# Mutating a nanobody against a BON domain-containing protein

The target is a BON domain-containing protein from an unclassified Mesorhizobium.

Target sequence: MIFSEKPHESVTALEIPQQFESYVAAALMRVQVLFPALKFQQCDNGVTIHGVAIAEEGNLRKALLHAVYREKIYAETLSMRRDLVSTVTAR

Starting nanobody, numbered sequentially along the chain: QVQLQESGGGLVQAGGSLRLSCAASGSIFEIIAMGWYRQAPGKQRELVAHSDDFGTIVYADSVKGRFTISRDNAKNTVYLQMNSLKPEDTAVYYCNALELSRYFVLREYWGQGTQVTVSS

Folding the sequences together gives this model.
């Protein structure tokens, strides 16, 4: 006898190393625009994603990780630009 | 699991050129980005240049126009061509790689560093 009364929710988990954690919120905002029907939750060591079709899971995970990487790299260059501007204006 | 080996550092006079190389080896599934950071004595590690597998390239403003990053993805190797070197470029240069494992774990790897010294 099999009890299968409730549909199983599709949940995908993606581990994000701690050094990238501060870029996750911005990355999720960008990815949410691309995937408006999905639910993203940031957790202690990554992201959980609800409502994803199994066939699309790999592409979604890769897209999210690339978004995290890009946020980190651009933030690092933005910090260097701020330092350069401060030096020039301080004369 | 992934090992990064830098080469090409050394001593050079101001105005000179160096080419750094970094090869990734070991148990590699997919390297999605590779690049270079540097750390001068008493300073924090800073980004120099980074390249991803979608063709995005980023440079620190201080090296733009003088340094060129390139990748050979078949060899999992990244290069940094450094021209018009200045004493301010003196630092330990570290190779950095981001791997996406087959289990969708993002992993970051660092090389041991190679010294670049630019004399006046």
């Amino acid at each position: 006898m099999i009890f299968s009364e409730k549909p199983h929710e599709s949940v995908t988990a993606l581990e994000i190393p701690q050094q990238f954690e501060s870029y996750v919120a911005a990355a999720l905002m960008r990815v949410q625009v691309l995937f408006p029907a999905l639910k993203f939750q940031q957790c202690d060591n990554g992201v959980t994603i609800h409502g994803v079709a199994i066939a699309e899971e790999g592409n979604l995970r890769k897209a999210l990780l690339h978004a995290v990487y890009r946020e980190k790299i651009y933030a690092e260059t933005l910090s260097m630009r701020r330092d350069l501007v401060s030096t020039v204006t301080a004369r | 699991q992934v090992q990064l080996q830098e080469s090409g550092g050394g001593l050079v006079q101001a105005g000179g050129s160096l080419r750094l190389s970094c090869a990734a080896s070991g148990s590699i599934f997919e390297i999605i980005a590779m690049g270079w950071y540097r750390q001068a004595p008493g300073k924090q590690r800073e980004l120099v240049a980074h390249s991803d597998d979608f063709g995005t390239i980023v440079y620190a403003d201080s090296v733009k126009g003088r340094f060129t990053i390139s990748r050979d993805n078949a060899k999992n190797t990244v290069y940094l061509q450094m021209n018009s070197l200045k004493p301010e470029d003196t630092a330990v240069y570290y190779c950095n790689a981001l791997e996406l494992s087959r289990y969708f774990v993002l992993r970051e790897y660092w090389g041991q560093g190679t010294q670049v010294t630019v004399s006046s």

The structures and the effect of every mutation are computed predictions, not measurements.

## CDR2 and CDR3 along the target's helical face

Step 1 introduces D53E, L100H and L106Q into the nanobody, and the predicted effect is negative. Originally D53 hydrogen-bonds to target H66, L100 lies against target K62 and L65, and L106 against target F20 and L65. The mutant cannot be placed reliably, perhaps because polar side chains suit this greasy patch poorly.

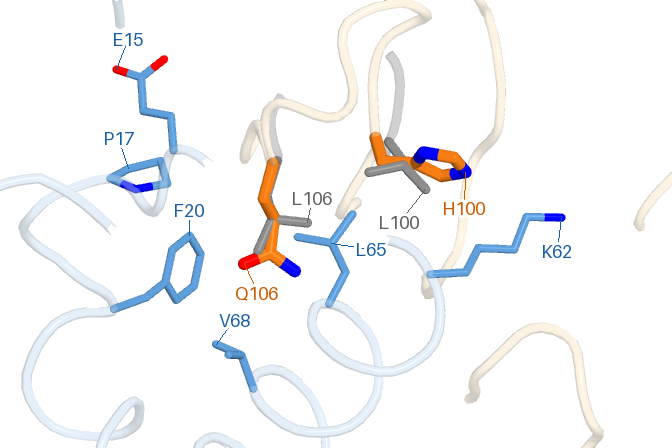
Binder L100H and L106Q (old side chains gray, new orange) with target E15, P17, F20, K62, L65 and V68 (blue). Each close-up shows one of several predicted models, with close polar atoms joined by dashes; the text follows the consensus of the predictions, so the two can differ.

Step 2, D52Q with F104I, ranks worse than the starting design. D52 had a salt bridge to target R70, and F104 rested on target G58 and R61. Losing the charge or the ring could matter, but the new pose is too uncertain to tell.

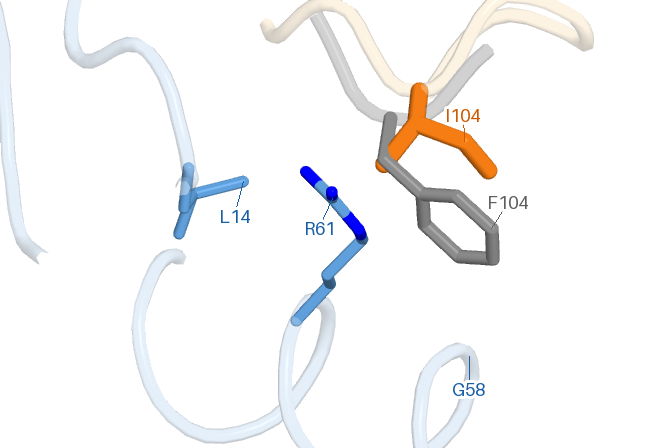
Binder F104I beside target L14, G58 and R61.

Step 3 pairs D53E with F54Y and is predicted to stabilize the complex, giving the best design so far. E53 keeps the hydrogen bond to target H66, packs against it and adds a salt bridge to target K62, plausibly through glutamate's longer reach. Y54 meets H66 as F54 did. The gain comes despite binder K64 approaching the like-charged target R81.

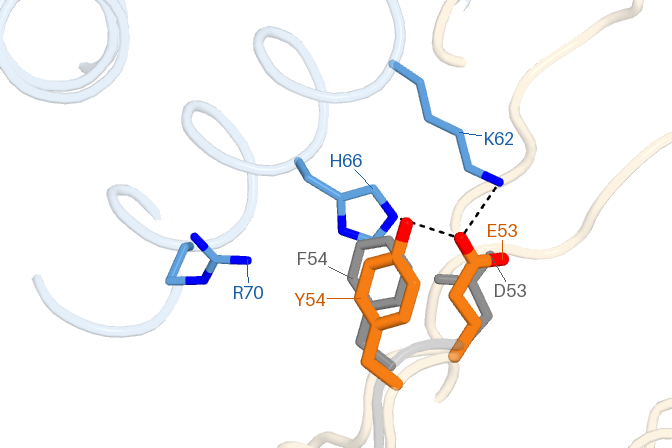
Binder D53E and F54Y with target K62, H66 and R70.

Step 4 adds D52S and V105T, which leave the ranking about level and are not kept. S52 preserves the packing on target Y69 and hydrogen-bonds to target H66, while T105 gives up a faint touch on target E15. Losses elsewhere, including binder E108's salt bridge to target K72, may offset the new bond.

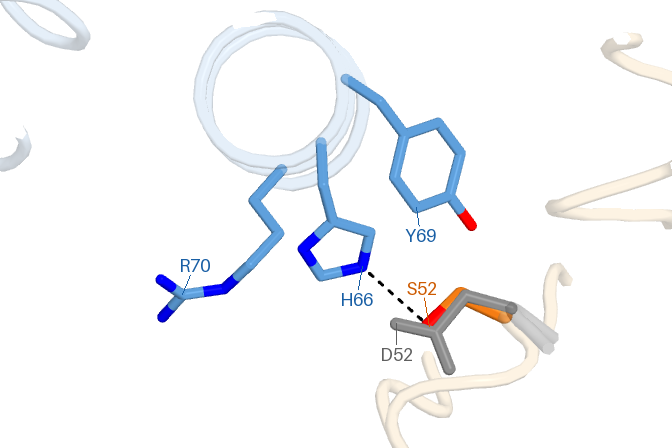
Binder D52S among target H66, Y69 and R70.

Step 5, Y103W with L106F, brings a predicted loss. Y103 had no stable target contact, L106 sat against target F20, and neither replacement has a dependable position. The larger side chains may be hard to accommodate.

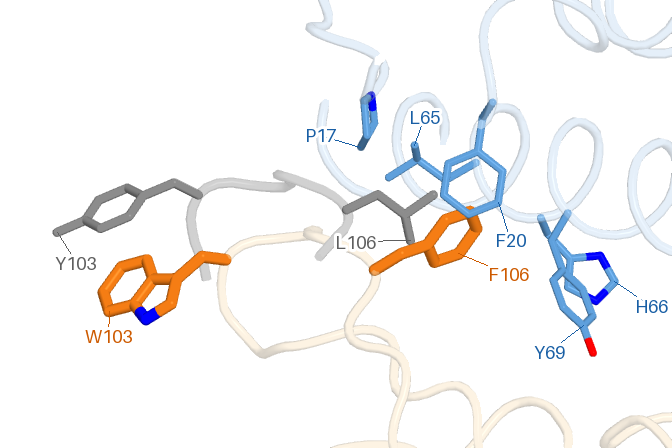
Binder Y103W and L106F with target P17, F20, L65, H66 and Y69.

Step 6 tries D52I and F104L and ranks far worse. No trustworthy arrangement replaces D52's contact with target Y69 or F104's with target G58 and R61. Since serine was tolerated, position 52 may prefer something small and polar.

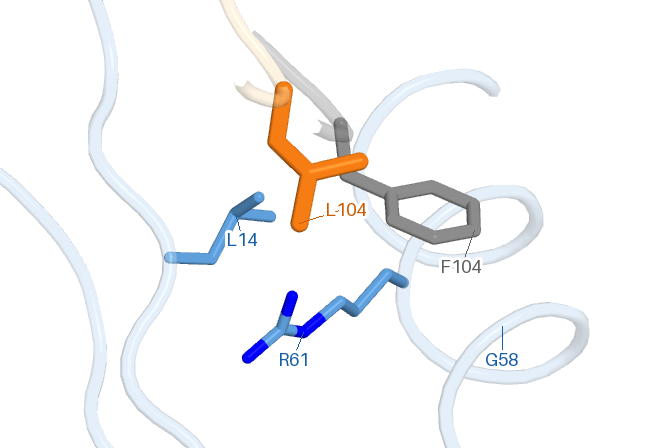
Binder F104L beside target L14, G58 and R61.

In step 7, L100M and E108T have a strongly negative predicted effect. L100 lay against target K62 and L65, and E108 paired with target K72. The new contacts are unresolved, but threonine cannot form that salt bridge, which may contribute.

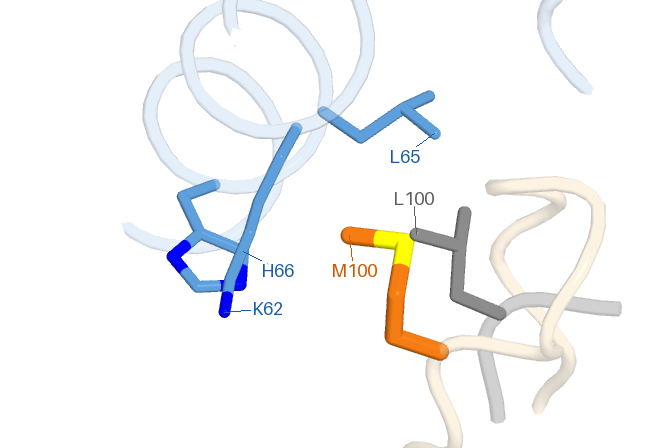
Binder L100M near target K62, L65 and H66.

Step 8 combines I32M in CDR1 with D52Y, for a large predicted loss. I32 touched target H66 and D52 target Y69, whereas the mutant finds no convincing pose. A bulky ring at 52 could crowd the helix.

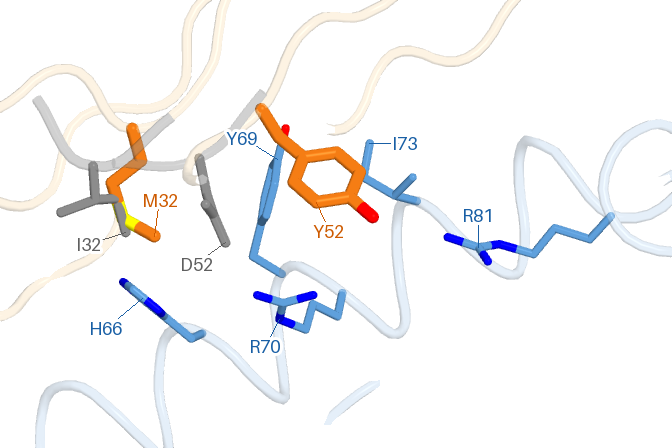
Binder I32M and D52Y with target H66, Y69, R70, I73 and R81.

Step 9, F104T with V105R, is predicted to be roughly neutral and is not carried forward. T104 keeps target R61 and trades G58 for L14, while R105 turns a marginal contact with target E15 into a salt bridge. Either the ring at 104 is dispensable or the new charge pair compensates.

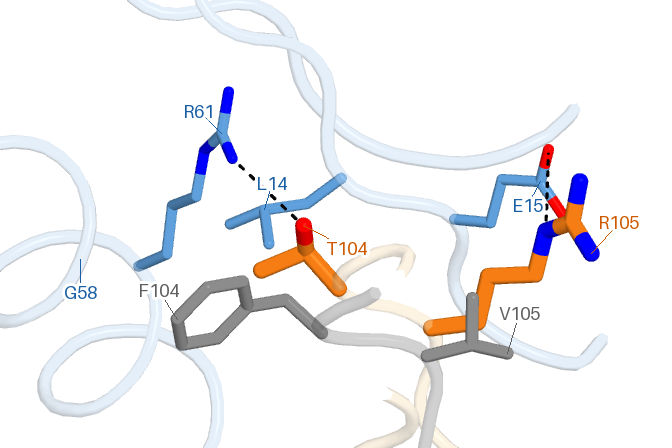
Binder F104T and V105R with target L14, E15, G58 and R61.

## Around target Y69 and F20

Step 10 makes A33G and L98F, ranks far better and becomes the best design so far. L98 reached target F20 and Y69, and F98 extends this to K72 and I73. G33 largely withdraws from Y69, while binder I32 and L106 gain packing there and I32 adds a backbone hydrogen bond. Binder L47 and V58 lose target I73, and Y54 loses target H66. Removing a methyl group may let Y69 settle beside the larger ring, though neither mutation is tested alone.

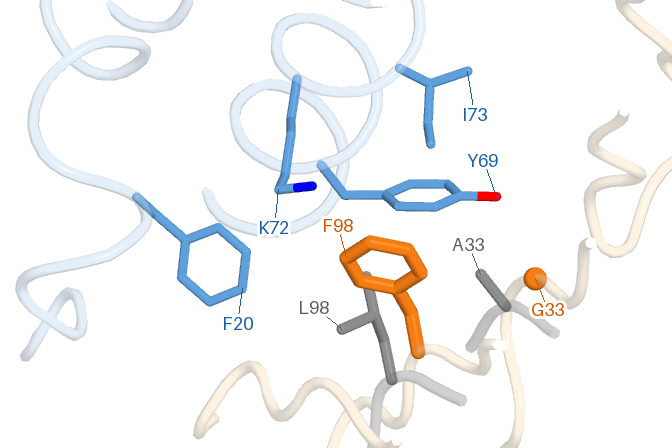
Binder A33G and L98F with target F20, Y69, K72 and I73.

Step 11, D52I with L106H, is predicted to destabilize the complex greatly. D52 leaned on target Y69, and L106 on target F20, V68 and Y69. The resulting pose is uncertain, but both swaps plausibly mismatch their surroundings, putting a greasy group near target R70 and a polar one in a hydrophobic patch.

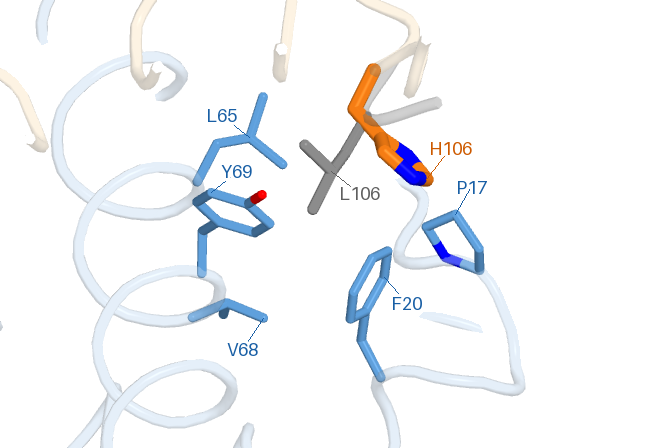
Binder L106H amid target P17, F20, L65, V68 and Y69.

With F98L and L100Y, step 12 ranks far worse. L98 no longer reaches target K72 or I73, and Y100 keeps target L65 but loses K62. Binder I32's backbone hydrogen bond to target Y69 also disappears. This supports a role for the F98 ring, although Y100 may share the blame.

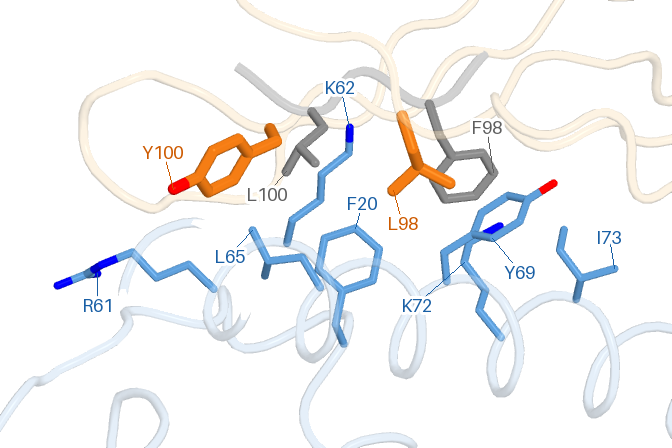
Binder F98L and L100Y with target F20, R61, K62, L65, Y69, K72 and I73.

Step 13 introduces G33N and F104Y, and the predicted loss is large. G33 only grazed target Y69, while F104 covered target G58, R61 and K62. No reliable complex emerges, possibly because asparagine needs more room than position 33 offers.

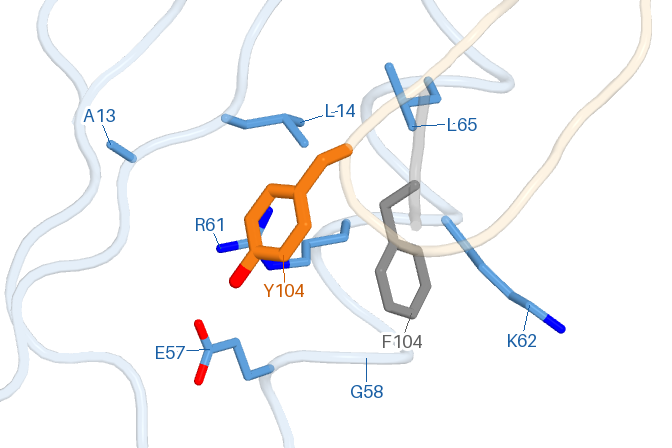
Binder F104Y, overlaid on the earlier design's pose, with target A13, L14, E57, G58, R61, K62 and L65.

## CDR1 and CDR3 around target K62

Step 14 combines E30D, L100I and R107D for a predicted gain, making this the best design so far. D30 forms a salt bridge with target K62, which E30 only brushed. I100 keeps leucine's contacts with target K62 and L65, and D107 skims target F20 where R107 had no steady partner. Binder Y54 also regains target H66. The salt bridge may help, but the mutations' effects cannot be separated.

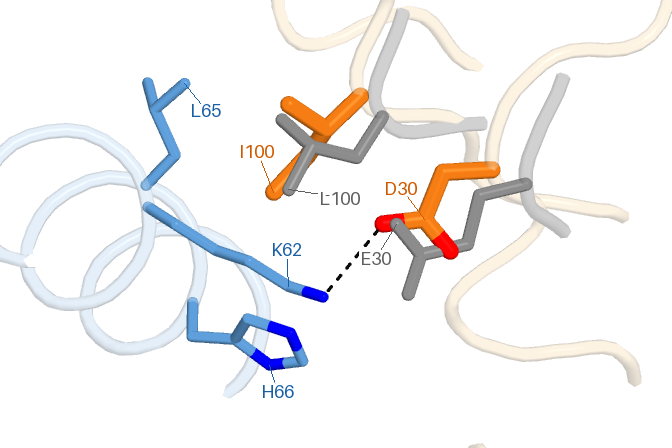
Binder E30D and L100I with target K62, L65 and H66.

Step 15, D30E with V105I, leaves the prediction essentially unchanged and is set aside. E30 retains the bridge to target K62, suggesting that either acid can serve. I105 packs against target E15, whereas V105 lightly touched target P17 and L65.

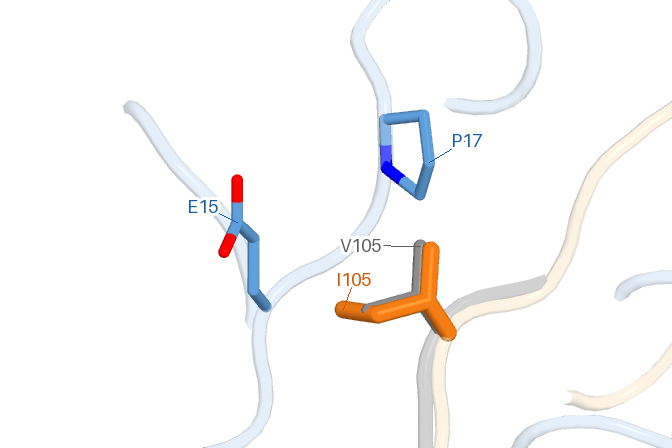
Binder V105I beside target E15 and P17.

In step 16, H50L and I100F have a strongly negative predicted effect. H50 hydrogen-bonded to target Y69 and packed against Y69 and I73, while I100 met target K62 and L65. The mutant's placement is unclear, but leucine cannot supply that hydrogen bond, and phenylalanine may be too bulky at 100.

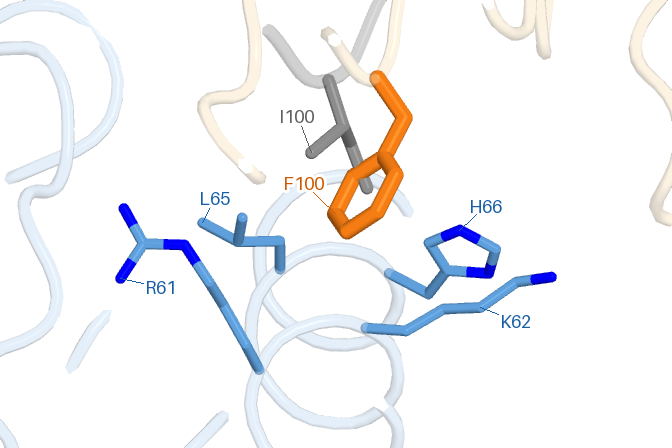
Binder I100F with target R61, K62, L65 and H66.

Step 17 makes D30L and D107P and ranks far worse. The salt bridge to target K62 gives way to a glancing contact from L30, and P107 loses the slight touch on target F20. The missing charge, proline's constraint on the CDR3 backbone, or both could be responsible.

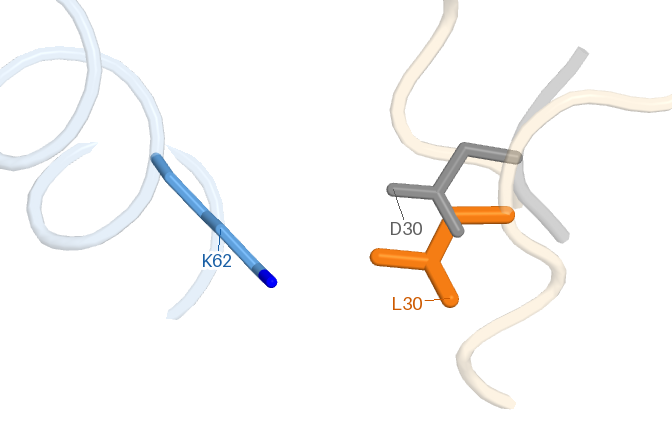
Binder D30L next to target K62.

## The whole interface

The best design overall comes from step 14 and ranks far better than the start. It carries E30D, A33G, D53E, F54Y, L98F, L100I and R107D, and its interface is predicted with moderate confidence.

Final sequence: QVQLQESGGGLVQAGGSLRLSCAASGSIFDIIGMGWYRQAPGKQRELVAHSDEYGTIVYADSVKGRFTISRDNAKNTVYLQMNSLKPEDTAVYYCNAFEISRYFVLDEYWGQGTQVTVSS

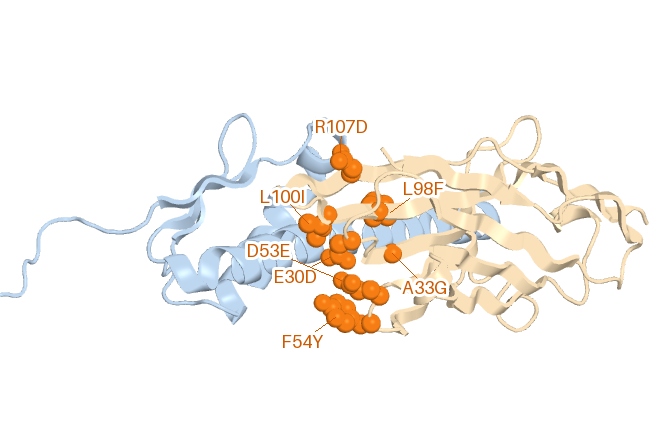
The final complex, with the target pale blue, the binder pale orange and side chains that differ from the start as orange spheres.

The predictions favor a binder that closely surrounds target Y69. On the binder, that means an aromatic F98 paired with a tiny G33, hydrogen bonds from H50 and the I32 backbone, and leucine at 106. Leucine or isoleucine at 100 covers target K62 and L65, and an aromatic residue at 54 meets target H66.

Around this core, they favor acids facing the target's basic residues: binder positions 30 and 53 toward K62, 52 toward R70, and 108 toward K72. Serine also appears acceptable at 52, and position 105 tolerates several side chains.

What to avoid is less certain, because every mutation comes with others. The predictions disfavor designs with larger residues at 52, rings or methionine at 100, polar or aromatic residues at 106, asparagine at 33, leucine at 50, proline at 107, or no acid at 30 or 108. They also lean toward keeping F104, whose replacement holds level only as threonine alongside R105.